Mutational analysis of a nanobody against a UPF0033 domain-containing protein

The target, a UPF0033 domain-containing protein from the Terrabacteria group, has the sequence: MSLFDRFIKPLVDRPDLPHLAASAPTAVATAEPRRYRLDTLGQVCPFPLVEAKQAIAQIDSGDELVIDFDCTQATDSIPNWAASAGHEVTEFNATGDASWTITVKKA

The starting binder is a nanobody of 115 residues: QLQLVESGGGLVQAGGSMRLSCAASRNIDNLYMGWHRQAPGKQRELVAKIYEEYTSYADSVKGRFTISRDNTKNTVYLQMNSLKVEDTAVYYCAAFDFDDYTTYWGQGTQVTVSS

Predicted starting complex, target first:
Amino acid sequence: MSLFDRFIKPLVDRPDLPHLAASAPTAVATAEPRRYRLDTLGQVCPFPLVEAKQAIAQIDSGDELVIDFDCTQATDSIPNWAASAGHEVTEFNATGDASWTITVKKA
Amino acid sequence: QLQLVESGGGLVQAGGSMRLSCAASRNIDNLYMGWHRQAPGKQRELVAKIYEEYTSYADSVKGRFTISRDNTKNTVYLQMNSLKVEDTAVYYCAAFDFDDYTTYWGQGTQVTVSS
């Protein structure tokens, strides 16, 4: 069992893809980005960053990791890490007096 | 590959102390490591974790348990003080390796706290 399995959950996908009978023998691979939630509320610094690094290693290029955290240092350390690793921050919002959500898209 | 071997478990009286060791088969400098436990009929739960000099603990063990590491011995320790009957469980060492993106688990060591 992976440590990762208890800290990251996929966000709910939309199951509205139509059932079409169009079958092509050559499939064009359509990689749809997935979004994963990483809940680090209650984790002391620097563990939100450490958990983010662990989680991003487990997802594919183009996927997004949505991180909830309440460690103030992570408001700097997660965006700085993402930039230095070549990832993209696509969302960063306060969710309370001392809590935030940040979305990191894997390069 | 990484192999983790726990040792140090056994029978101890409530109020006593015990130290668990987790020996790794290679360098642990950049590993994210921790101790988990599973009591009979319960789900496995995180007890303590360590990355570099940083540590974190489950609320139920704060002030009683201490995680530490000795990188020269490739070993992580769990010092357990003021043991309670509810600390009885199989204790597992775990490590995440950022180089191969894999979580490794030891086989576990039994800790039994008698009243």

The site comprises a helical stretch of the target, from Phe47 to Gln58, and the preceding loop, Gln43 to Pro46. Initially, binder Tyr32 and Lys49 meet target Phe47 and Glu51, while CDR3 reaches further along the helix and also touches target Leu3. Residues are numbered sequentially along each chain, without an antibody numbering scheme. All structures and binding effects here are model predictions, not experimental findings. Each candidate is made from, and compared with, the best design so far, the incumbent.

With Y32R, K49Q, F98P and Y101G, the binder is predicted to bind far less readily. No reliable complex emerges. The mutations replace both polar partners of target Glu51 and remove aromatic rings along the helix, so no single cause can be assigned.

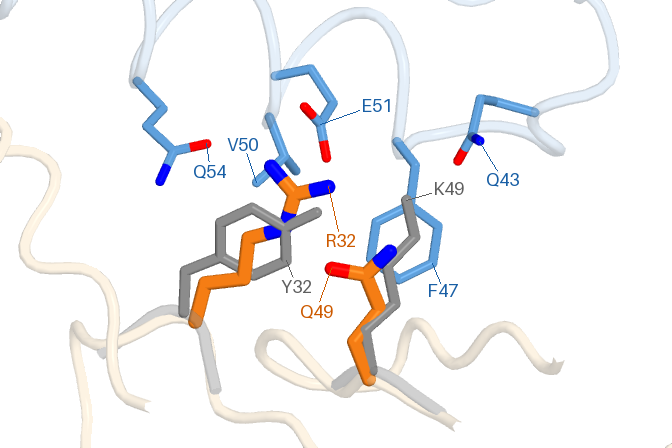
Y32R and K49Q on the incumbent's pose near target Phe47 and Glu51, with old side chains gray, new ones orange and target residues blue. Throughout, dashed lines are the polar contacts of just the one model drawn; the text counts only contacts that most of the models share.

Swapping in F96E, F98I, Y101G and T103A is expected to leave a far weaker binder. The original side chains cover target Leu3, Val50, Lys53, Gln54 and Ala57. Stripping three rings from CDR3 plausibly costs packing, although the new placement is uncertain.

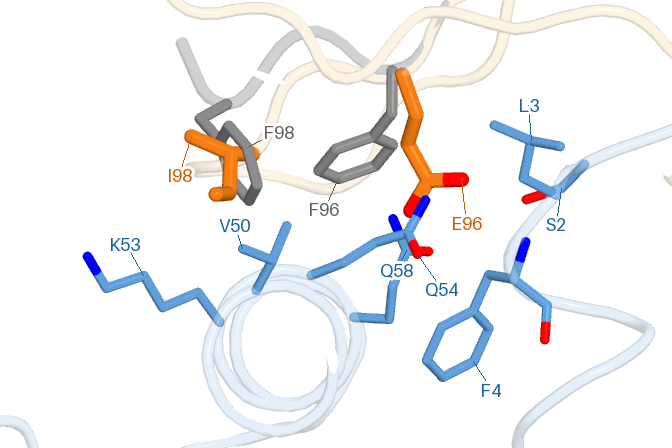
F96E and F98I on the incumbent's pose near target Val50, Lys53 and Gln54.

The next candidate, K49L with A94I, is modelled as a far looser binder than the incumbent. Its position is unresolved, but leucine cannot reproduce the lysine's salt bridge to target Glu51 or hydrogen bond to Gln43. The branched isoleucine may also contribute.

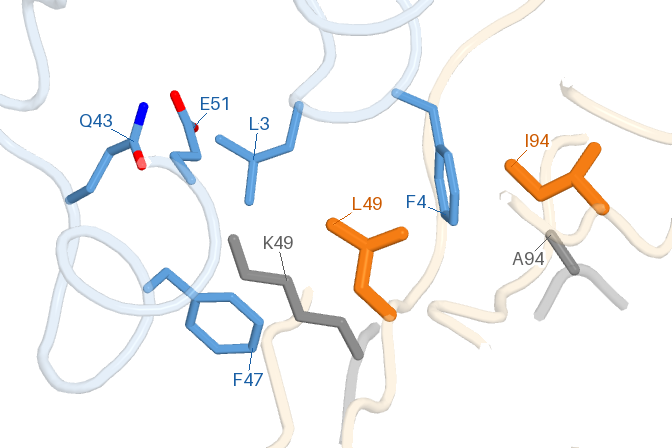
K49L and A94I with target Leu3, Gln43, Phe47 and Glu51.

Carrying Y101T, the binder is predicted to bind more readily, and becomes the incumbent. Both residues at this CDR3 position rest against target Ala57. The ring appears dispensable, but the contacts do not explain the gain.

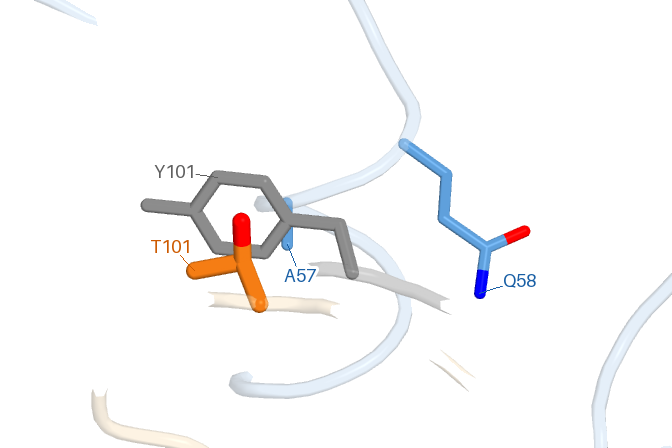
Y101T beside target Ala57 and Gln58.

Introducing Y54M, S56G, A94L and F98L gives a stronger predicted binder, and all four are carried forward. In CDR2, flexible Met54 keeps the tyrosine's contacts with target Pro46 and Phe47 and adds Val44, while Gly56 largely releases target Phe47. In CDR3, Leu94 grazes target Gln54 where alanine grazed Phe4, and Leu98 meets target Val50 where phenylalanine met Lys53 and Gln54. The binder shifts, bringing its Tyr51 onto target Pro46 and its Phe96 onto target Lys53, while some packing on target Phe4, Gln54 and Ala57 is lost. Better coverage of the hydrophobic patch may underlie the joint gain.

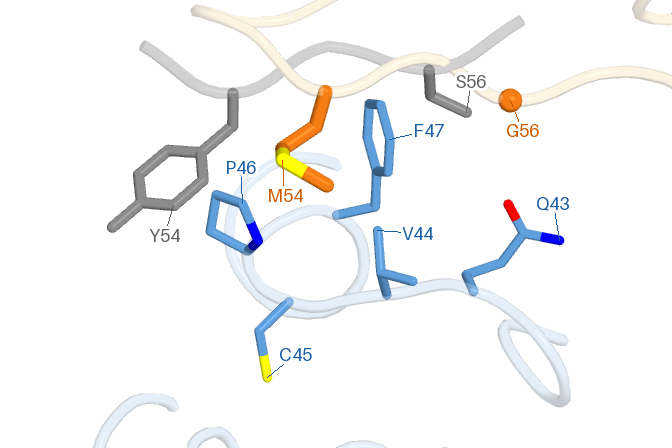
Y54M and S56G beside target Val44, Pro46 and Phe47.

Evaluated next is Y32S, computed to bind far more loosely than the incumbent. In CDR1, Tyr32 lies against target Phe47, Val50 and Glu51 and hydrogen-bonds to the glutamate. Serine only brushes target Val50, and is presumably too short to put its hydroxyl to the same use.

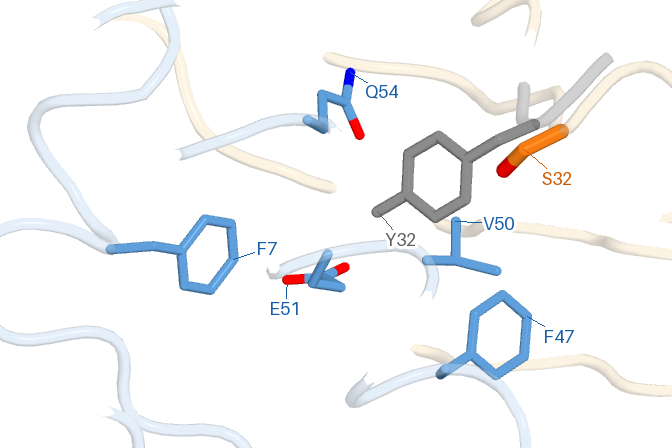
Y32S with target Phe47, Val50 and Glu51.

With I28L in CDR1 and E53Q in CDR2, the binder is expected to bind more readily, and both mutations are kept. Neither position contacts the target consistently, before or after. The pose changes, perhaps through loop conformation or the lost negative charge, but direct contacts offer no explanation.

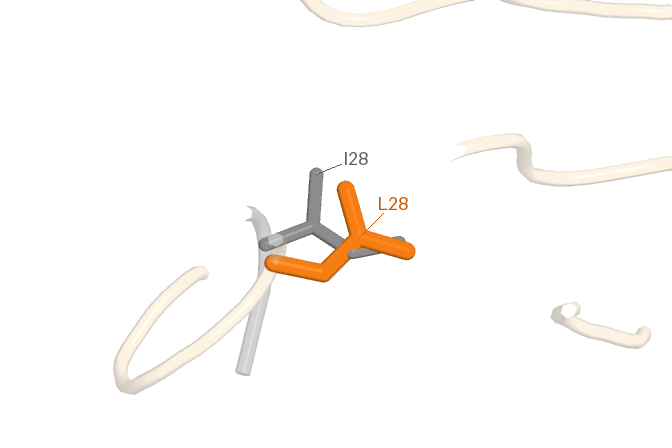
I28L, with the previous binder superimposed on the new pose and no target residue close enough to draw.

Substituting L94A leaves a far weaker predicted binder. Leucine only skims target Gln54, whereas alanine, along with binder His36, settles against target Phe4. The incumbent's hydrogen bond from Thr103 to target Gln54 disappears. Leu94 may therefore matter chiefly by setting the binder's orientation.

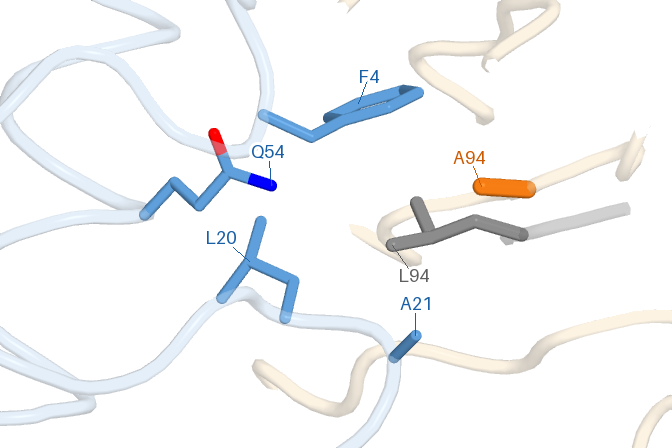
L94A with target Phe4 and Gln54.

The candidate bearing T102R is modelled as about as tight a binder as the incumbent, which stays. Although the pose moves, neither side chain at this CDR3 position holds a target contact, so the added charge seems to find no partner.

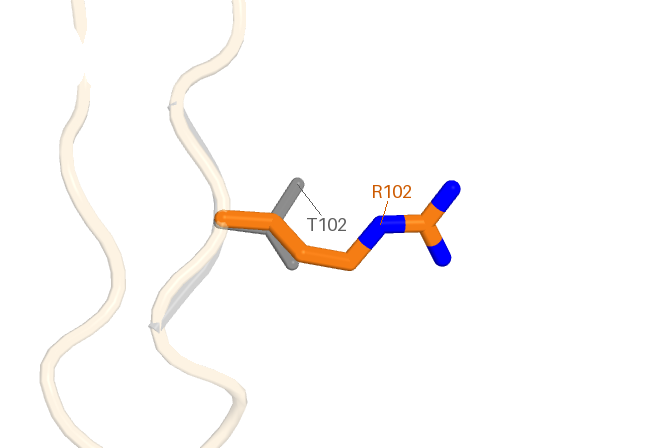
T102R, with the previous binder superimposed on the new pose and no target residue within drawing range.

Given M54Y, the binder is predicted to bind much as before, and methionine is retained. Tyrosine now reaches the same target residues, Val44, Pro46 and Phe47. Either large hydrophobic group apparently serves, which argues against crediting methionine for the earlier gain.

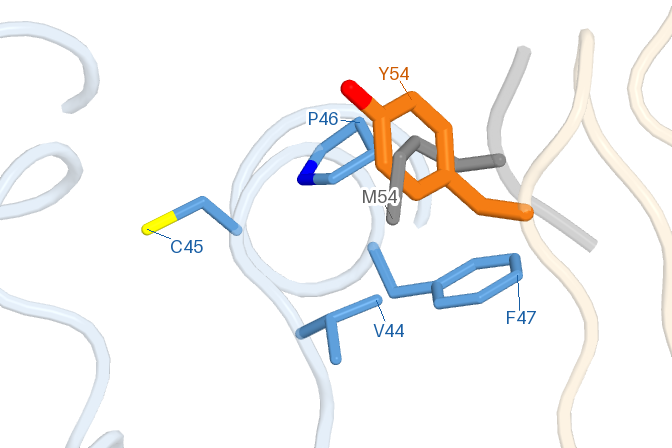
M54Y against target Val44, Pro46 and Phe47.

Swapping in I50N and Y51H is expected to weaken binding greatly. In CDR2, position 50 remains marginal to target Phe47, but His51 keeps only target Val50, losing Pro46 and Phe47. The hydrogen bond from binder Thr103 also goes. A smaller, more polar ring probably suits this patch poorly, though Asn50 could separately disturb the binder's fold.

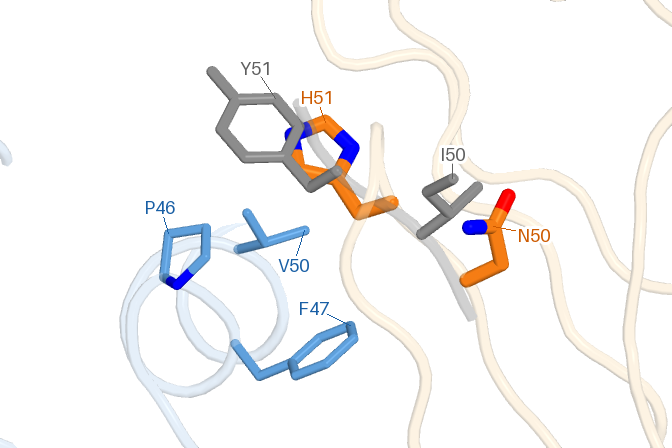
Y51H and I50N near target Pro46, Phe47 and Val50.

When Y32K is evaluated, predicted binding is about as tight as the incumbent's, and tyrosine stays. Lysine preserves packing on target Phe47, Val50 and Glu51, forming a salt bridge to Glu51 and a hydrogen bond to Gln54. Unlike serine, it seems to combine sufficient reach with a polar tip.

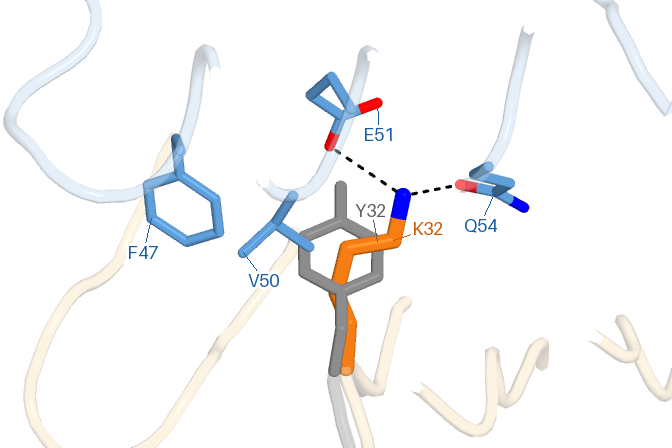
Y32K with target Phe47, Val50, Glu51 and Gln54.

Bearing T101W, the binder is computed to bind far less readily. Threonine makes only glancing contact with target Ala57, and the tryptophan variant cannot be placed reliably. Together with the earlier gain on removing tyrosine, this suggests that bulky rings are unwelcome here.

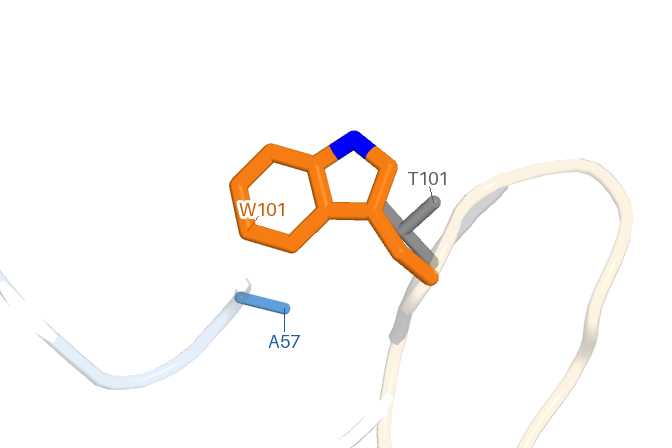
T101W on the incumbent's pose beside target Ala57.

Introducing Y32F and Y51F leaves a weaker predicted binder. Both rings lose their hydroxyl. Binder Phe32 keeps its packing and adds target Gln54, but cannot hydrogen-bond to Glu51, while binder Phe51 loses target Phe47. As the pose shifts, binder Phe96 gains target Ala57 and binder Thr103 loses its hydrogen bond. The new packing apparently fails to offset these losses.

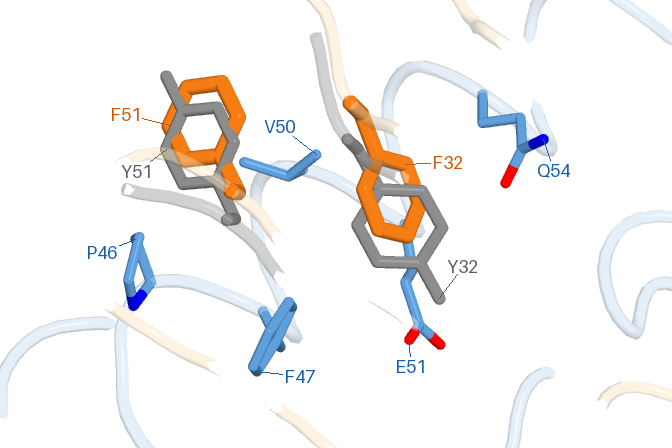
Y32F and Y51F with target Pro46, Phe47, Val50 and Glu51.

The candidate combining Y32I and F96M is modelled as a far looser binder, with no dependable pose. Isoleucine cannot hydrogen-bond to target Glu51, and methionine replaces a ring lying against target Lys53 and Gln54. Either change could be responsible.

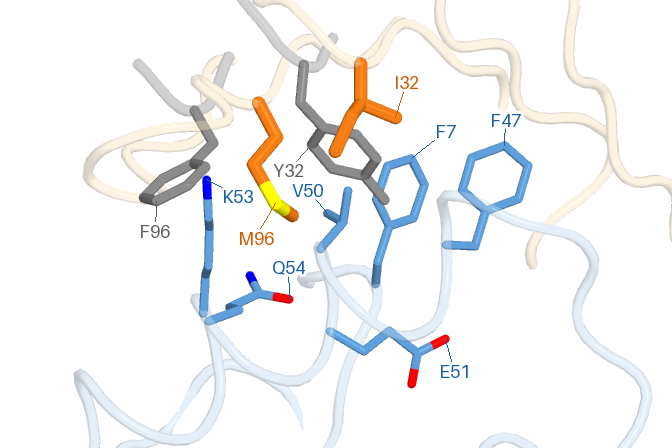
Y32I and F96M with target Phe47, Glu51, Lys53 and Gln54.

With M54Y, L94A, L98F and T101Y, all starting residues, the binder is predicted to bind far less readily. Its Phe98 regains target Lys53 and Gln54, and its Tyr101 target Ala57. However, binder Tyr51 leaves target Pro46, binder Phe96 leaves target Lys53, and the Thr103 hydrogen bond breaks. Binder Ala94 again meets target Phe4 and, given its effect alone, could explain much of the decline.

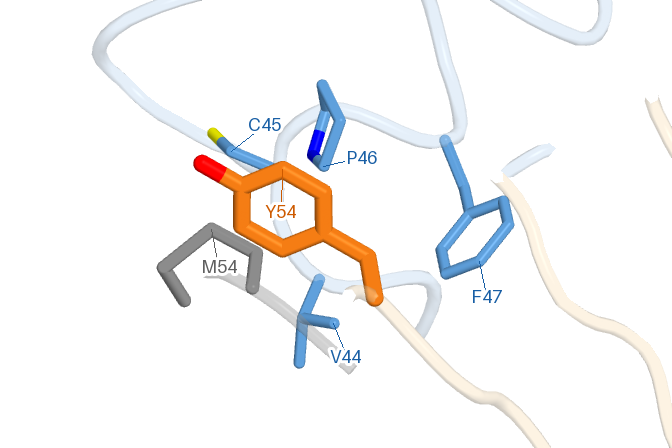
M54Y beside target Val44, Cys45, Pro46 and Phe47.

Substituting L98W is expected to produce a far weaker binder. Leucine sits against target Val50, and the larger indole may not fit there, although no trustworthy complex is available to confirm this.

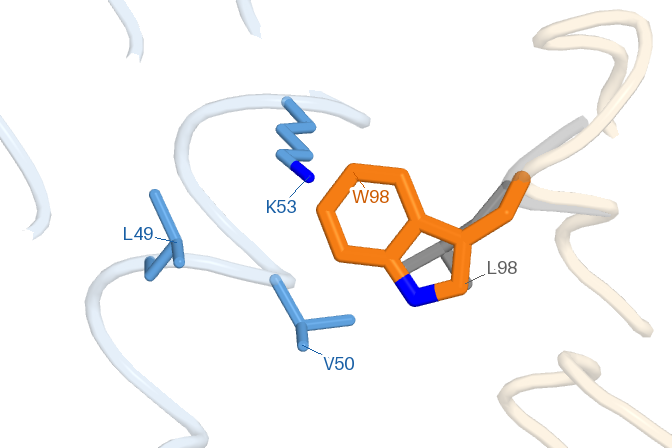
L98W on the incumbent's pose near target Leu49, Val50 and Lys53.

Evaluated together, L98R and T103S give far looser predicted binding and no settled pose. Arginine would replace a hydrophobic contact on target Val50 with positive charge near Lys53. Serine could in principle keep threonine's hydrogen bond to target Gln54, making arginine the likelier, though unproven, cause.

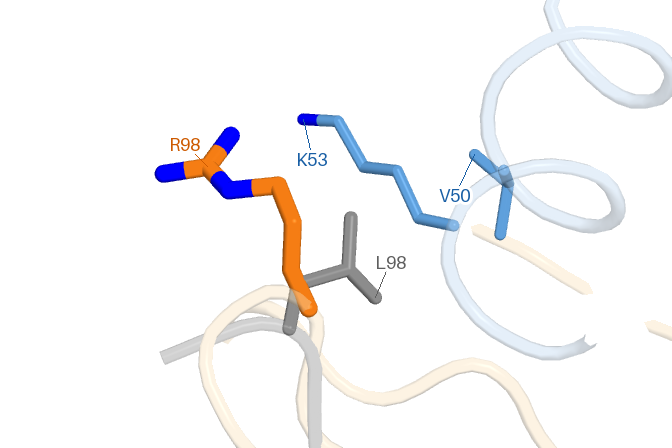
L98R on the incumbent's pose near target Val50 and Lys53.

The best design carries I28L, E53Q, Y54M, S56G, A94L, F98L and Y101T. It has a confidently modelled interface and is predicted to bind far better than the starting nanobody. Its sequence is: QLQLVESGGGLVQAGGSMRLSCAASRNLDNLYMGWHRQAPGKQRELVAKIYEQMTGYADSVKGRFTISRDNTKNTVYLQMNSLKVEDTAVYYCLAFDLDDTTTYWGQGTQVTVSS

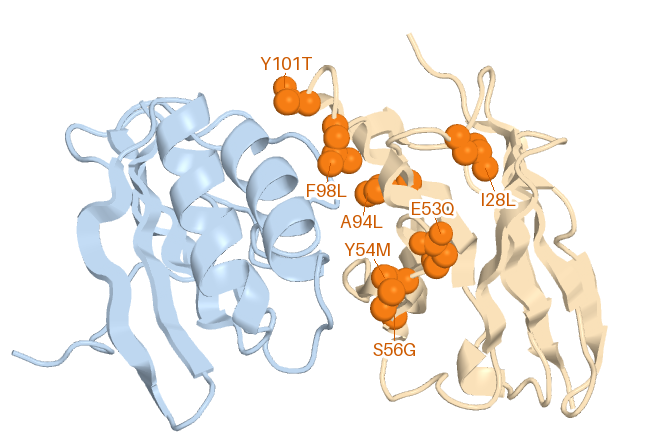
The final complex, with the target pale blue, the binder pale orange and side chains that differ from the start as orange spheres.

The predictions favor a binder that covers target Val44, Pro46, Phe47 and Val50 with hydrophobic surface while supplying polar partners to Gln43, Glu51 and Gln54. On the binder, this means a long hydrogen-bond donor at 32 (tyrosine or lysine), Lys49 for the salt bridge, Tyr51, and methionine or tyrosine at 54. In CDR3, Phe96 and Leu98 lie along the target helix and Thr103 hydrogen-bonds to it, though Lys49, Tyr51, Phe96 and Thr103 are never mutated alone. The predictions also favor Leu94, a compact Thr101, and Leu28 paired with Gln53, despite their sparse contacts. They disfavor serine at 32, alanine at 94, tryptophan at 98, large rings at 101, and combinations that remove the partners of target Glu51 or put more polar side chains against the hydrophobic patch.